# Mutating a helical minibinder against a Sphingobacterium regulator

A phenylalanine on the target's C-terminal helix stood out at this site, with side chains from each of the starting binder's three helices gathered around it. The target was a helix-turn-helix transcriptional regulator from Sphingobacterium, and the binder was an 82-residue minibinder. All structures and binding effects described here were computed, and none was measured.

Target sequence: MAFGDRLAFARKQKKMTQGELGKKVGTSGDIIGKYERGENIPSIDVAAKMAEALGVTLDYLVKNGEYEQIDNEMLKLLKEVQGLDEENRAHIFATINAFIKAAKLKSIAAL

Starting binder: SPSEGERIQRKLDEVRRAYGVRTRRQARRLLRALRAGRDFLKRGVEEDLGPSRVSEETFDRRFRRVLALFEFYLERWFRRNQ

Structure prediction before any mutation:
Amino acid sequence: MAFGDRLAFARKQKKMTQGELGKKVGTSGDIIGKYERGENIPSIDVAAKMAEALGVTLDYLVKNGEYEQIDNEMLKLLKEVQGLDEENRAHIFATINAFIKAAKLKSIAAL
Amino acid sequence: SPSEGERIQRKLDEVRRAYGVRTRRQARRLLRALRAGRDFLKRGVEEDLGPSRVSEETFDRRFRRVLALFEFYLERWFRRNQ
Repeated sequence: MAFGDRLAFARKQKKMTQGELGKKVGTSGDIIGKYERGENIPSIDVAAKMAEALGVTLDYLVKNGEYEQIDNEMLKLLKEVQGLDEENRAHIFATINAFIKAAKLKSIAAL
Repeated sequence: SPSEGERIQRKLDEVRRAYGVRTRRQARRLLRALRAGRDFLKRGVEEDLGPSRVSEETFDRRFRRVLALFEFYLERWFRRNQ
């Protein structure tokens, strides 16, 4: 089952029009239609927004191998993060904040 | 509301801006420097979350995950901002 078929199925289960889904994720119904017909592939960010809007997991909506290699690796990592508990997600954000704090303190070599 | 993926990418873009990364060479040098700065950066994590209660191996696995997220974020950024 292709991405567009899974998208259409999940949208129809929610009884949501393409226009309504487009509004929820910041695009048009015409563009949702293109995704469902396989004419375009959404960005990983848009796919994640659609999964949230449709009440499905990102893993249901997007399968490995449907994106270019770099986007598939990012998708895999985002799926792992989505499955983490609150404590583990807090470590991700604290680590990112540590990168920012180190830049402000000039404690990591400047570029 | 924005997805967790969007929140993470927004924060990673803040890192890119804070270090002034504009080229792939600068990105590679930064990633290497962040990797080498693991002990210092761990203290920064502990400022936010308190003393670590996990093994060094678990911390390193989590740390490498964030580095991988940043690396993939930067590659996507370069593709969009050629």

That phenylalanine, the target's F99, met the binder's V15, Y19, L34, L41, F63, V66 and L67. Each mutant of the binder was compared with the working design, the best sequence up to that point.

## F72G

F72G left computed binding about the same. In binder helix 3, F72 had rested against the target's I70, E73, M74 and L77, whereas glycine made no steady contact. The ring was apparently dispensable despite its broad footprint.

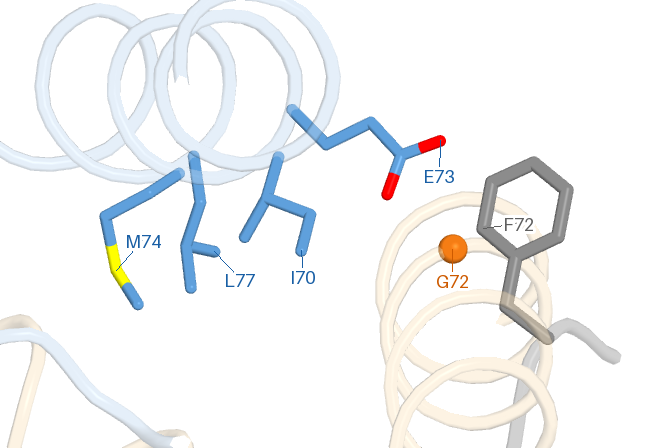
F72G beside the target's I70, E73, M74 and L77, with the old side chain gray, the new one orange and target residues blue. The close-ups each come from a single predicted structure, whose polar contacts are dashed; a bond that most other predictions lack is treated as absent in the text.

## V21E, L41V and G44Y

Together, V21E, L41V and G44Y were predicted to weaken binding greatly, and no reliable pose emerged. The binder's loop residue V21 had touched the target's L111. In helix 2, L41 had met the target's A98 and F99, and the G44 backbone had hydrogen-bonded to its K101. Added charge, shortened reach or a crowding ring could each have been responsible.

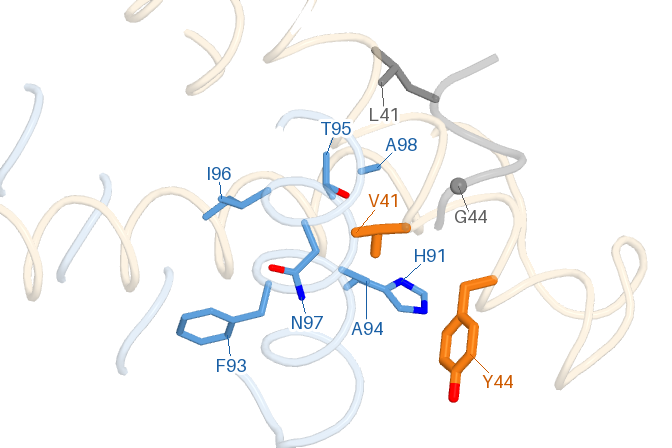
L41V and G44Y laid onto the earlier pose, along the target's H91 and F93 through A98.

## Y19M, L69V and R79W

The modelled interface deteriorated with Y19M, L69V and R79W. In helix 1, Y19 had hydrogen-bonded to the target backbone at F99 and A103 and nestled against those residues and I108. Methionine, lacking the hydroxyl and ring, touched only A103, a plausible source of the loss. In helix 3, V69 still met the target's L77, and W79 added the target's I44 and Y67 to the existing I70 contact.

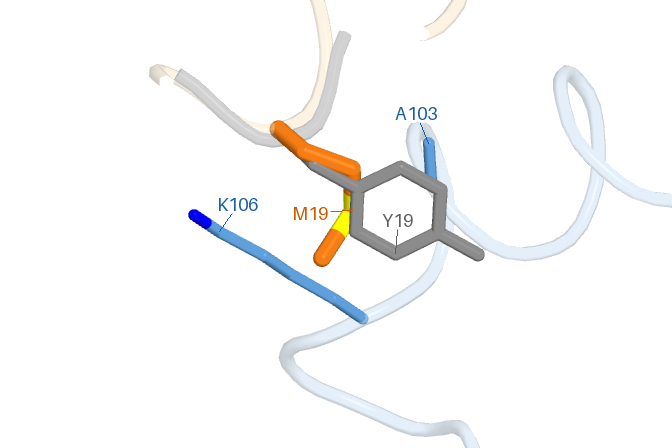
Y19M near the target's A103 and K106, with the old binder laid onto the new pose.

## G5I, Q9H and R76H

G5I, Q9H and R76H made little difference to predicted binding. In helix 1, I5 gained packing against the target's L78 and Q82, but H9 lost glutamine's hydrogen bond to the target's D45. In helix 3, H76 stayed against the target's D71 and M74 without arginine's salt bridge. Gains and losses may have cancelled.

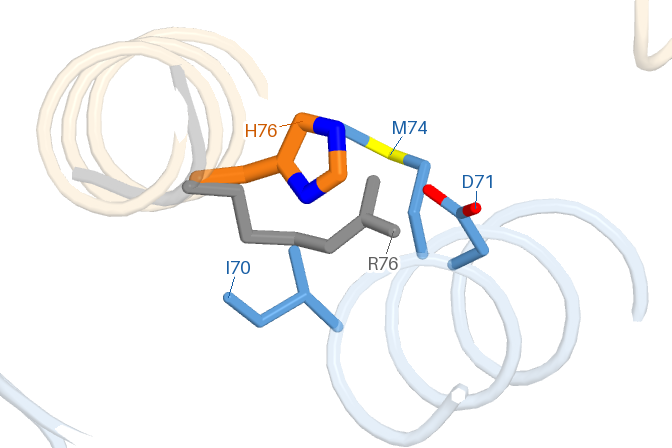
R76H beside the target's I70, D71 and M74, with the old binder laid onto the new pose.

## L30D

The L30D mutant was predicted to bind far more weakly and had no dependable pose. L30, in helix 2, had only grazed the target's I108 and L111, so lost contacts explained little. A carboxylate may have been costly in these nonpolar surroundings, or may have unsettled the binder's own helix.

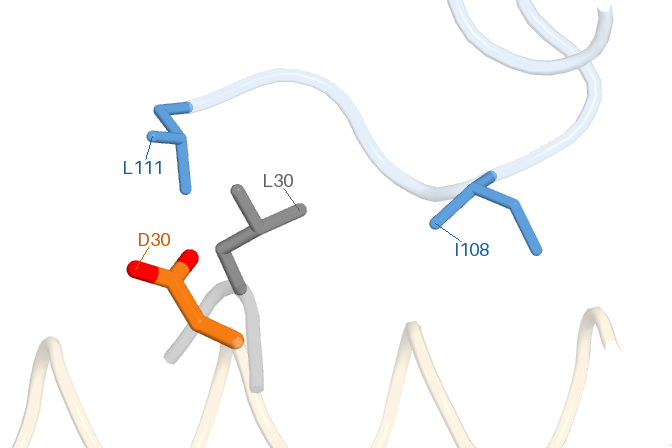
L30D laid onto the earlier pose, near the target's I108 and L111.

## V66H

Computed binding fell steeply with V66H, leaving the placement of the binder uncertain. From helix 3, V66 had fitted against the target's I92, T95 and F99. Histidine is larger and polar, and probably could neither fit this hydrophobic patch nor find hydrogen-bond partners there.

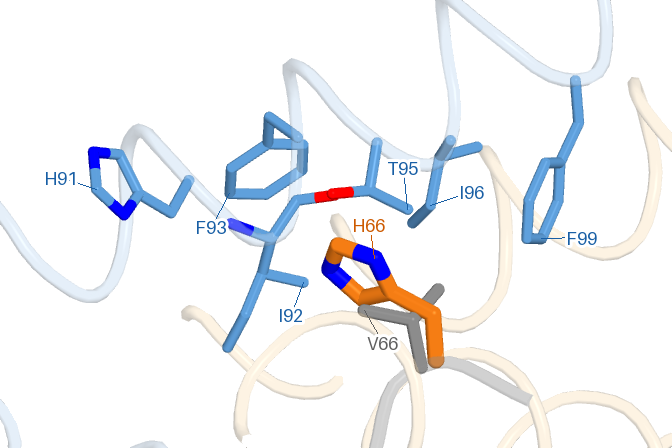
V66H laid onto the earlier pose, among the target's H91, I92, F93, T95, I96 and F99.

## F40L

With F40L, the modelled interaction was essentially unchanged. F40, in helix 2, had lain against the target's A102 and S107, and leucine shifted to S107 and I108. This edge of the site seemed not to need an aromatic ring.

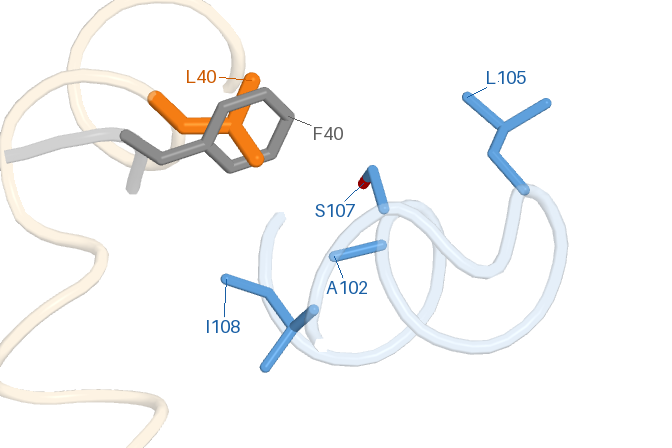
F40L near the target's A102, L105, S107 and I108.

## R62N

R62N was predicted to strengthen binding, and this mutant became the working design. In helix 3, arginine had hydrogen-bonded to the target's N88 and H91. Asparagine kept the N88 bond and the packing on H91, and also met I92. The binder's loop residue R53 gained a salt bridge to the target's E87 and a backbone hydrogen bond to H91, although the binder's G44 and D48 lost their links to the target's K101. The compact amide may have let this end of the binder settle closer.

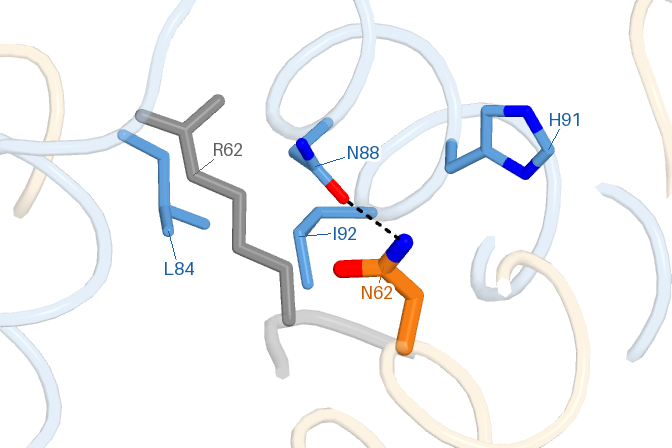
R62N beside the target's L84, N88, H91 and I92.

## A18R, G44L and F72A

The modelled interface improved with A18R, G44L and F72A, and all three were carried forward. In helix 2, G44 had scarcely reached the target's A98, while leucine covered A98, K101 and A102. In helix 1, A18 had only brushed the target's A103; arginine lay against its K104 despite their like charges. A72 retained only the target's M74, consistent with the earlier tolerance of glycine. Leucine filling a gap was an attractive explanation, but no mutant isolated it.

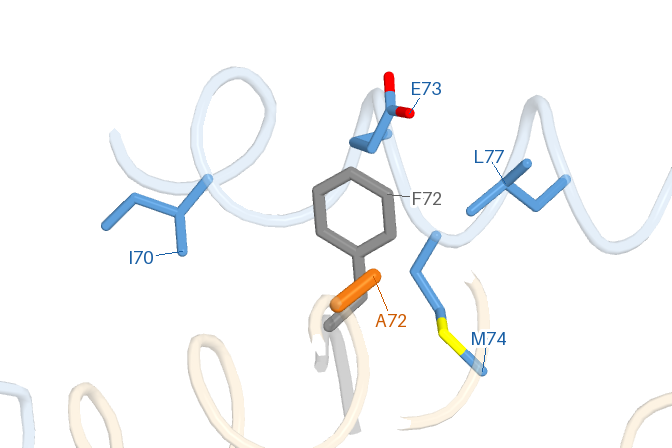
F72A beside the target's I70, E73, M74 and L77.

## L49M, F63L and L69E

Combining L49M, F63L and L69E made the modelled interaction much weaker. M49, in helix 2, kept leucine's contacts with the target's A90, H91 and A94, and L63, in helix 3, still met F99. L69 had rested on the target's L77 and L78, but glutamate lost L78 and brought a negative charge near the target's E80. That mismatch was the likeliest cause, though it was not tested alone.

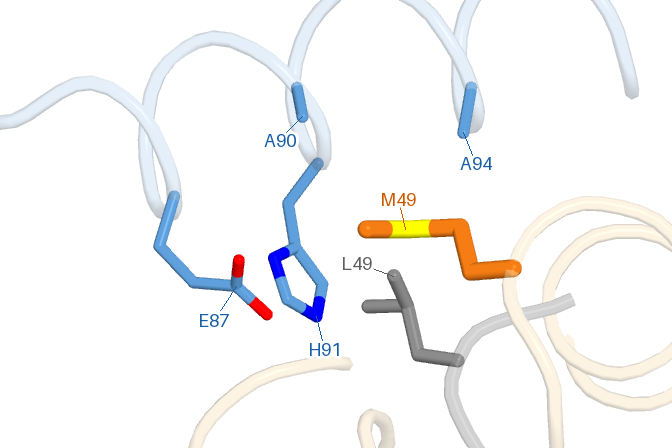
L49M near the target's E87, A90, H91 and A94.

## D48E

Computed binding held steady with D48E. The longer helix 2 side chain kept its contact with the target's A94 and reached N97 with a hydrogen bond. Such a bond may gain little when it merely replaces bonds to water.

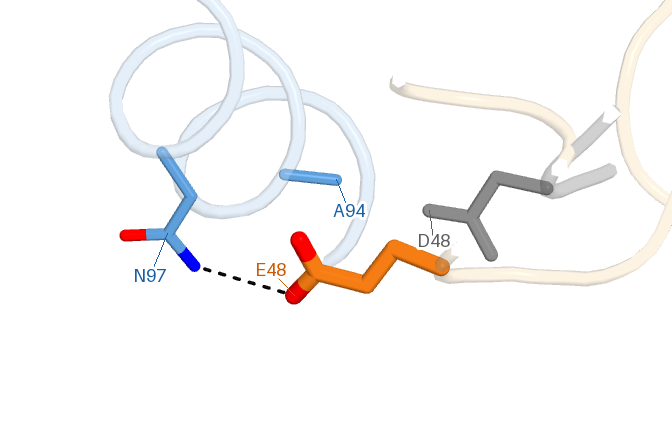
D48E beside the target's A94 and N97.

## R79I

R79I was predicted to bind about as tightly as the working design. Near the end of helix 3, isoleucine kept arginine's contact with the target's I70, added Y67 and formed a backbone-to-backbone hydrogen bond with the target's I44. Some contacts elsewhere disappeared, perhaps offsetting these gains.

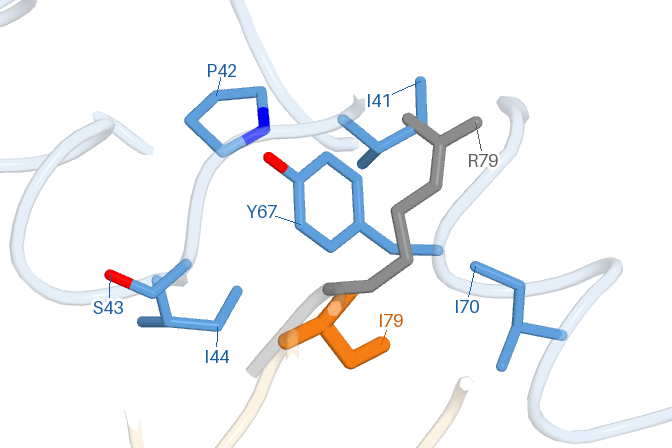
R79I near the target's I41, P42, S43, I44, Y67 and I70.

## R29M, N62W and Q82F

R29M, N62W and Q82F sent computed binding sharply down, with no trustworthy pose. The binder's R29, in helix 2, and its terminal Q82 had only skimmed the target's A110 and S43, respectively. N62 had been closely engaged with the target's N88, H91 and I92, making tryptophan's bulk there the leading suspect.

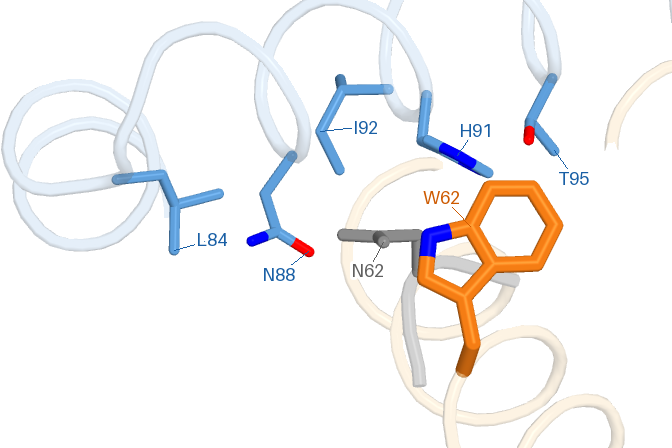
N62W laid onto the earlier pose, among the target's L84, N88, H91, I92 and T95.

## R7Y

R7Y had no appreciable effect on predicted binding. Both side chains reached from helix 1 to the target's F93, while the binder's K11 lost its contacts with the target's F93, I96 and N97. Pairing two aromatic rings brought no evident net benefit.

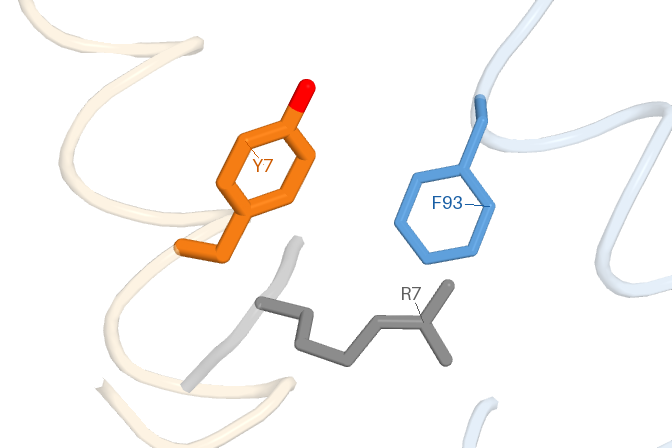
R7Y against the target's F93.

## A33R, A72F and R79F

The mutant carrying A33R, A72F and R79F was predicted to bind more weakly. In helix 2, R33 traded alanine's contact with the target's A110 for I108 and L111, including a hydrogen bond to the L111 backbone. The restored F72 met the target's I70 and M74, but F79 lost I70 and found no steady partner. The binder's Q9 also left the target's M74 and L78. These mixed changes did not single out a cause.

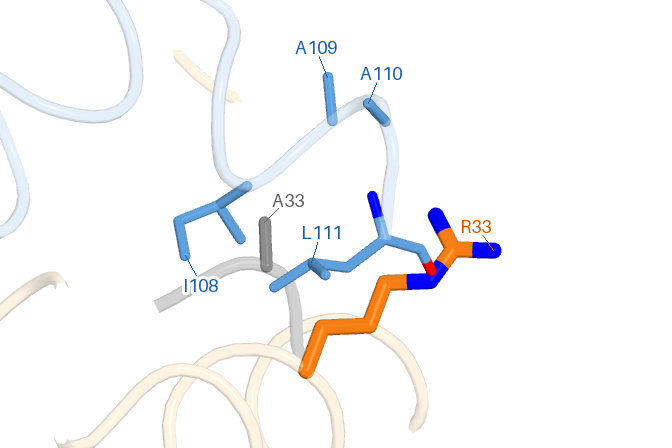
A33R near the target's I108, A109, A110 and L111.

## K11E

The charge reversal K11E left the modelled interaction about as strong as before. In helix 1, lysine had lain along the target's F93 and I96 and hydrogen-bonded to N97, whereas glutamate hardly touched the target. Those lysine contacts apparently contributed little, in agreement with R7Y.

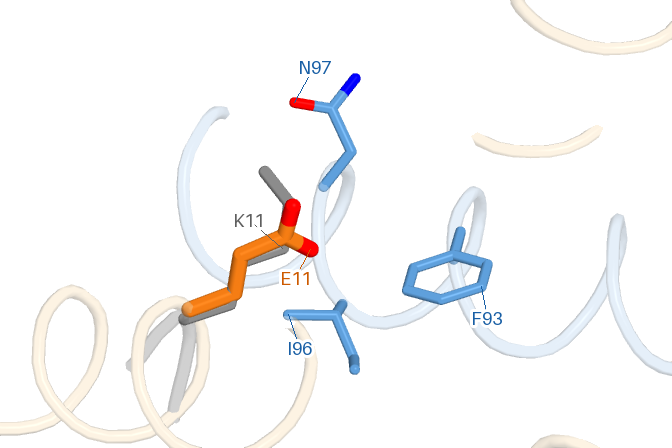
K11E near the target's F93, I96 and N97.

## V45M, R53A and N62K

V45M, R53A and N62K were predicted to weaken binding severely. V45, in helix 2, had sat on the target's A94 and T95; methionine shifted to H91 and T95. A53 gave up arginine's bonds to the target's E87 and H91, and K62 kept the hydrogen bond to N88 but lost I92. All three disturbed the region around H91, so their effects could not be separated.

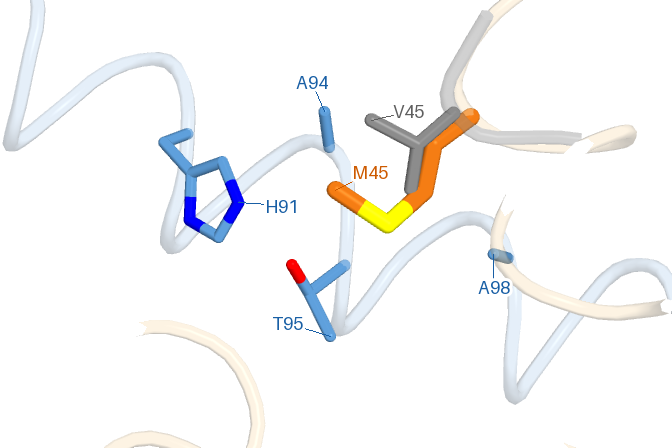
V45M near the target's H91, A94, T95 and A98, with the old binder laid onto the new pose.

## V45A, L49H and R80G

Computed binding went down with V45A, L49H and R80G. The binder's A45 lost the target's T95, and H49 lost A90 and H91, leaving both on A94 alone. In helix 3, G80 gave up arginine's salt bridge to the target's D71. Thinner nonpolar packing, the missing charge pair or both could have accounted for the decline.

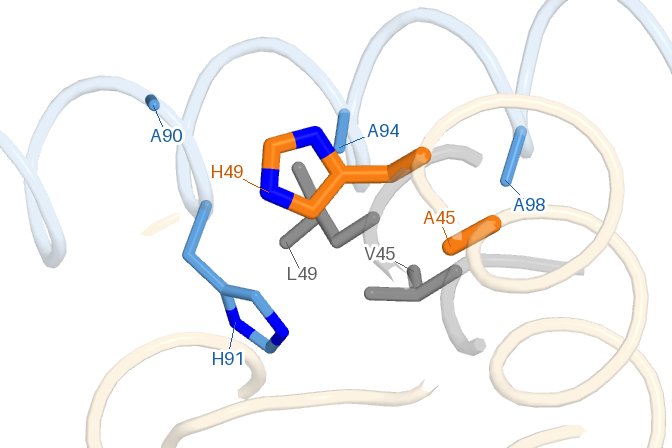
L49H and V45A near the target's A90, H91, A94 and A98, with the old binder laid onto the new pose.

## F40S

F40S scarcely altered predicted binding. Serine lost the ring's packing on the target's A102 and S107 and only brushed I108. Together with F40L, this suggested that binder position 40 carried little of the interface.

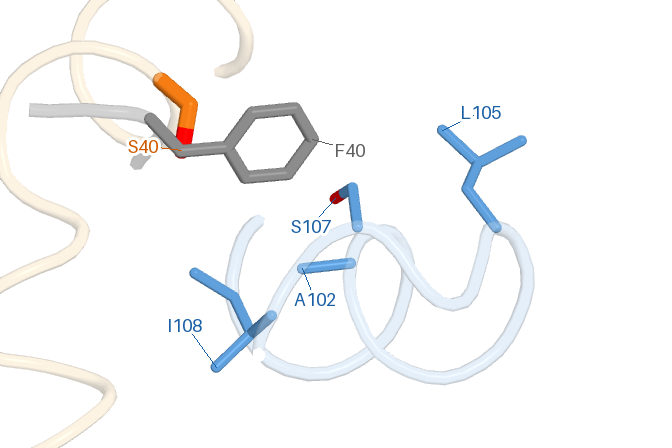
F40S near the target's A102, L105, S107 and I108.

## What this target wants from a binder

The best design overall combined R62N with A18R, G44L and F72A. It was predicted to bind far more tightly than the starting design, with a confidently modelled interface.

Final binder: SPSEGERIQRKLDEVRRRYGVRTRRQARRLLRALRAGRDFLKRLVEEDLGPSRVSEETFDRNFRRVLALFEAYLERWFRRNQ

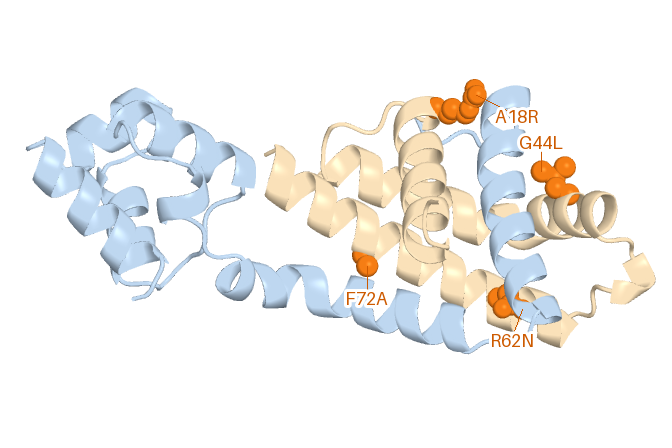
The final complex, with the target pale blue, the binder pale orange and the side chains that differ from the start as orange spheres.

The predictions favored nonpolar coverage of the target's C-terminal helix, especially I92, T95, I96 and F99. Single mutations supported keeping the binder's small hydrophobic V66 on that patch and L30 near the target's tail. Evidence from combined mutations, which was less direct, favored L41, L44, V45 and L49 along the same target helix, Y19 for bonding to its backbone, and L69 against the target's L77 and L78.

Near the target's E87, N88 and H91, the models preferred a compact polar asparagine at binder position 62, accompanied by the salt bridge from R53. Arginine at 62 fared worse, as did the mutants containing lysine or tryptophan there. Binder positions 7, 11, 40, 48 and 72 tolerated substitution, and extra contacts at the margins did not reliably raise computed binding. The predictions argued mainly against acidic residues at binder positions 30 and 69, histidine at 66, and bulky side chains at 62.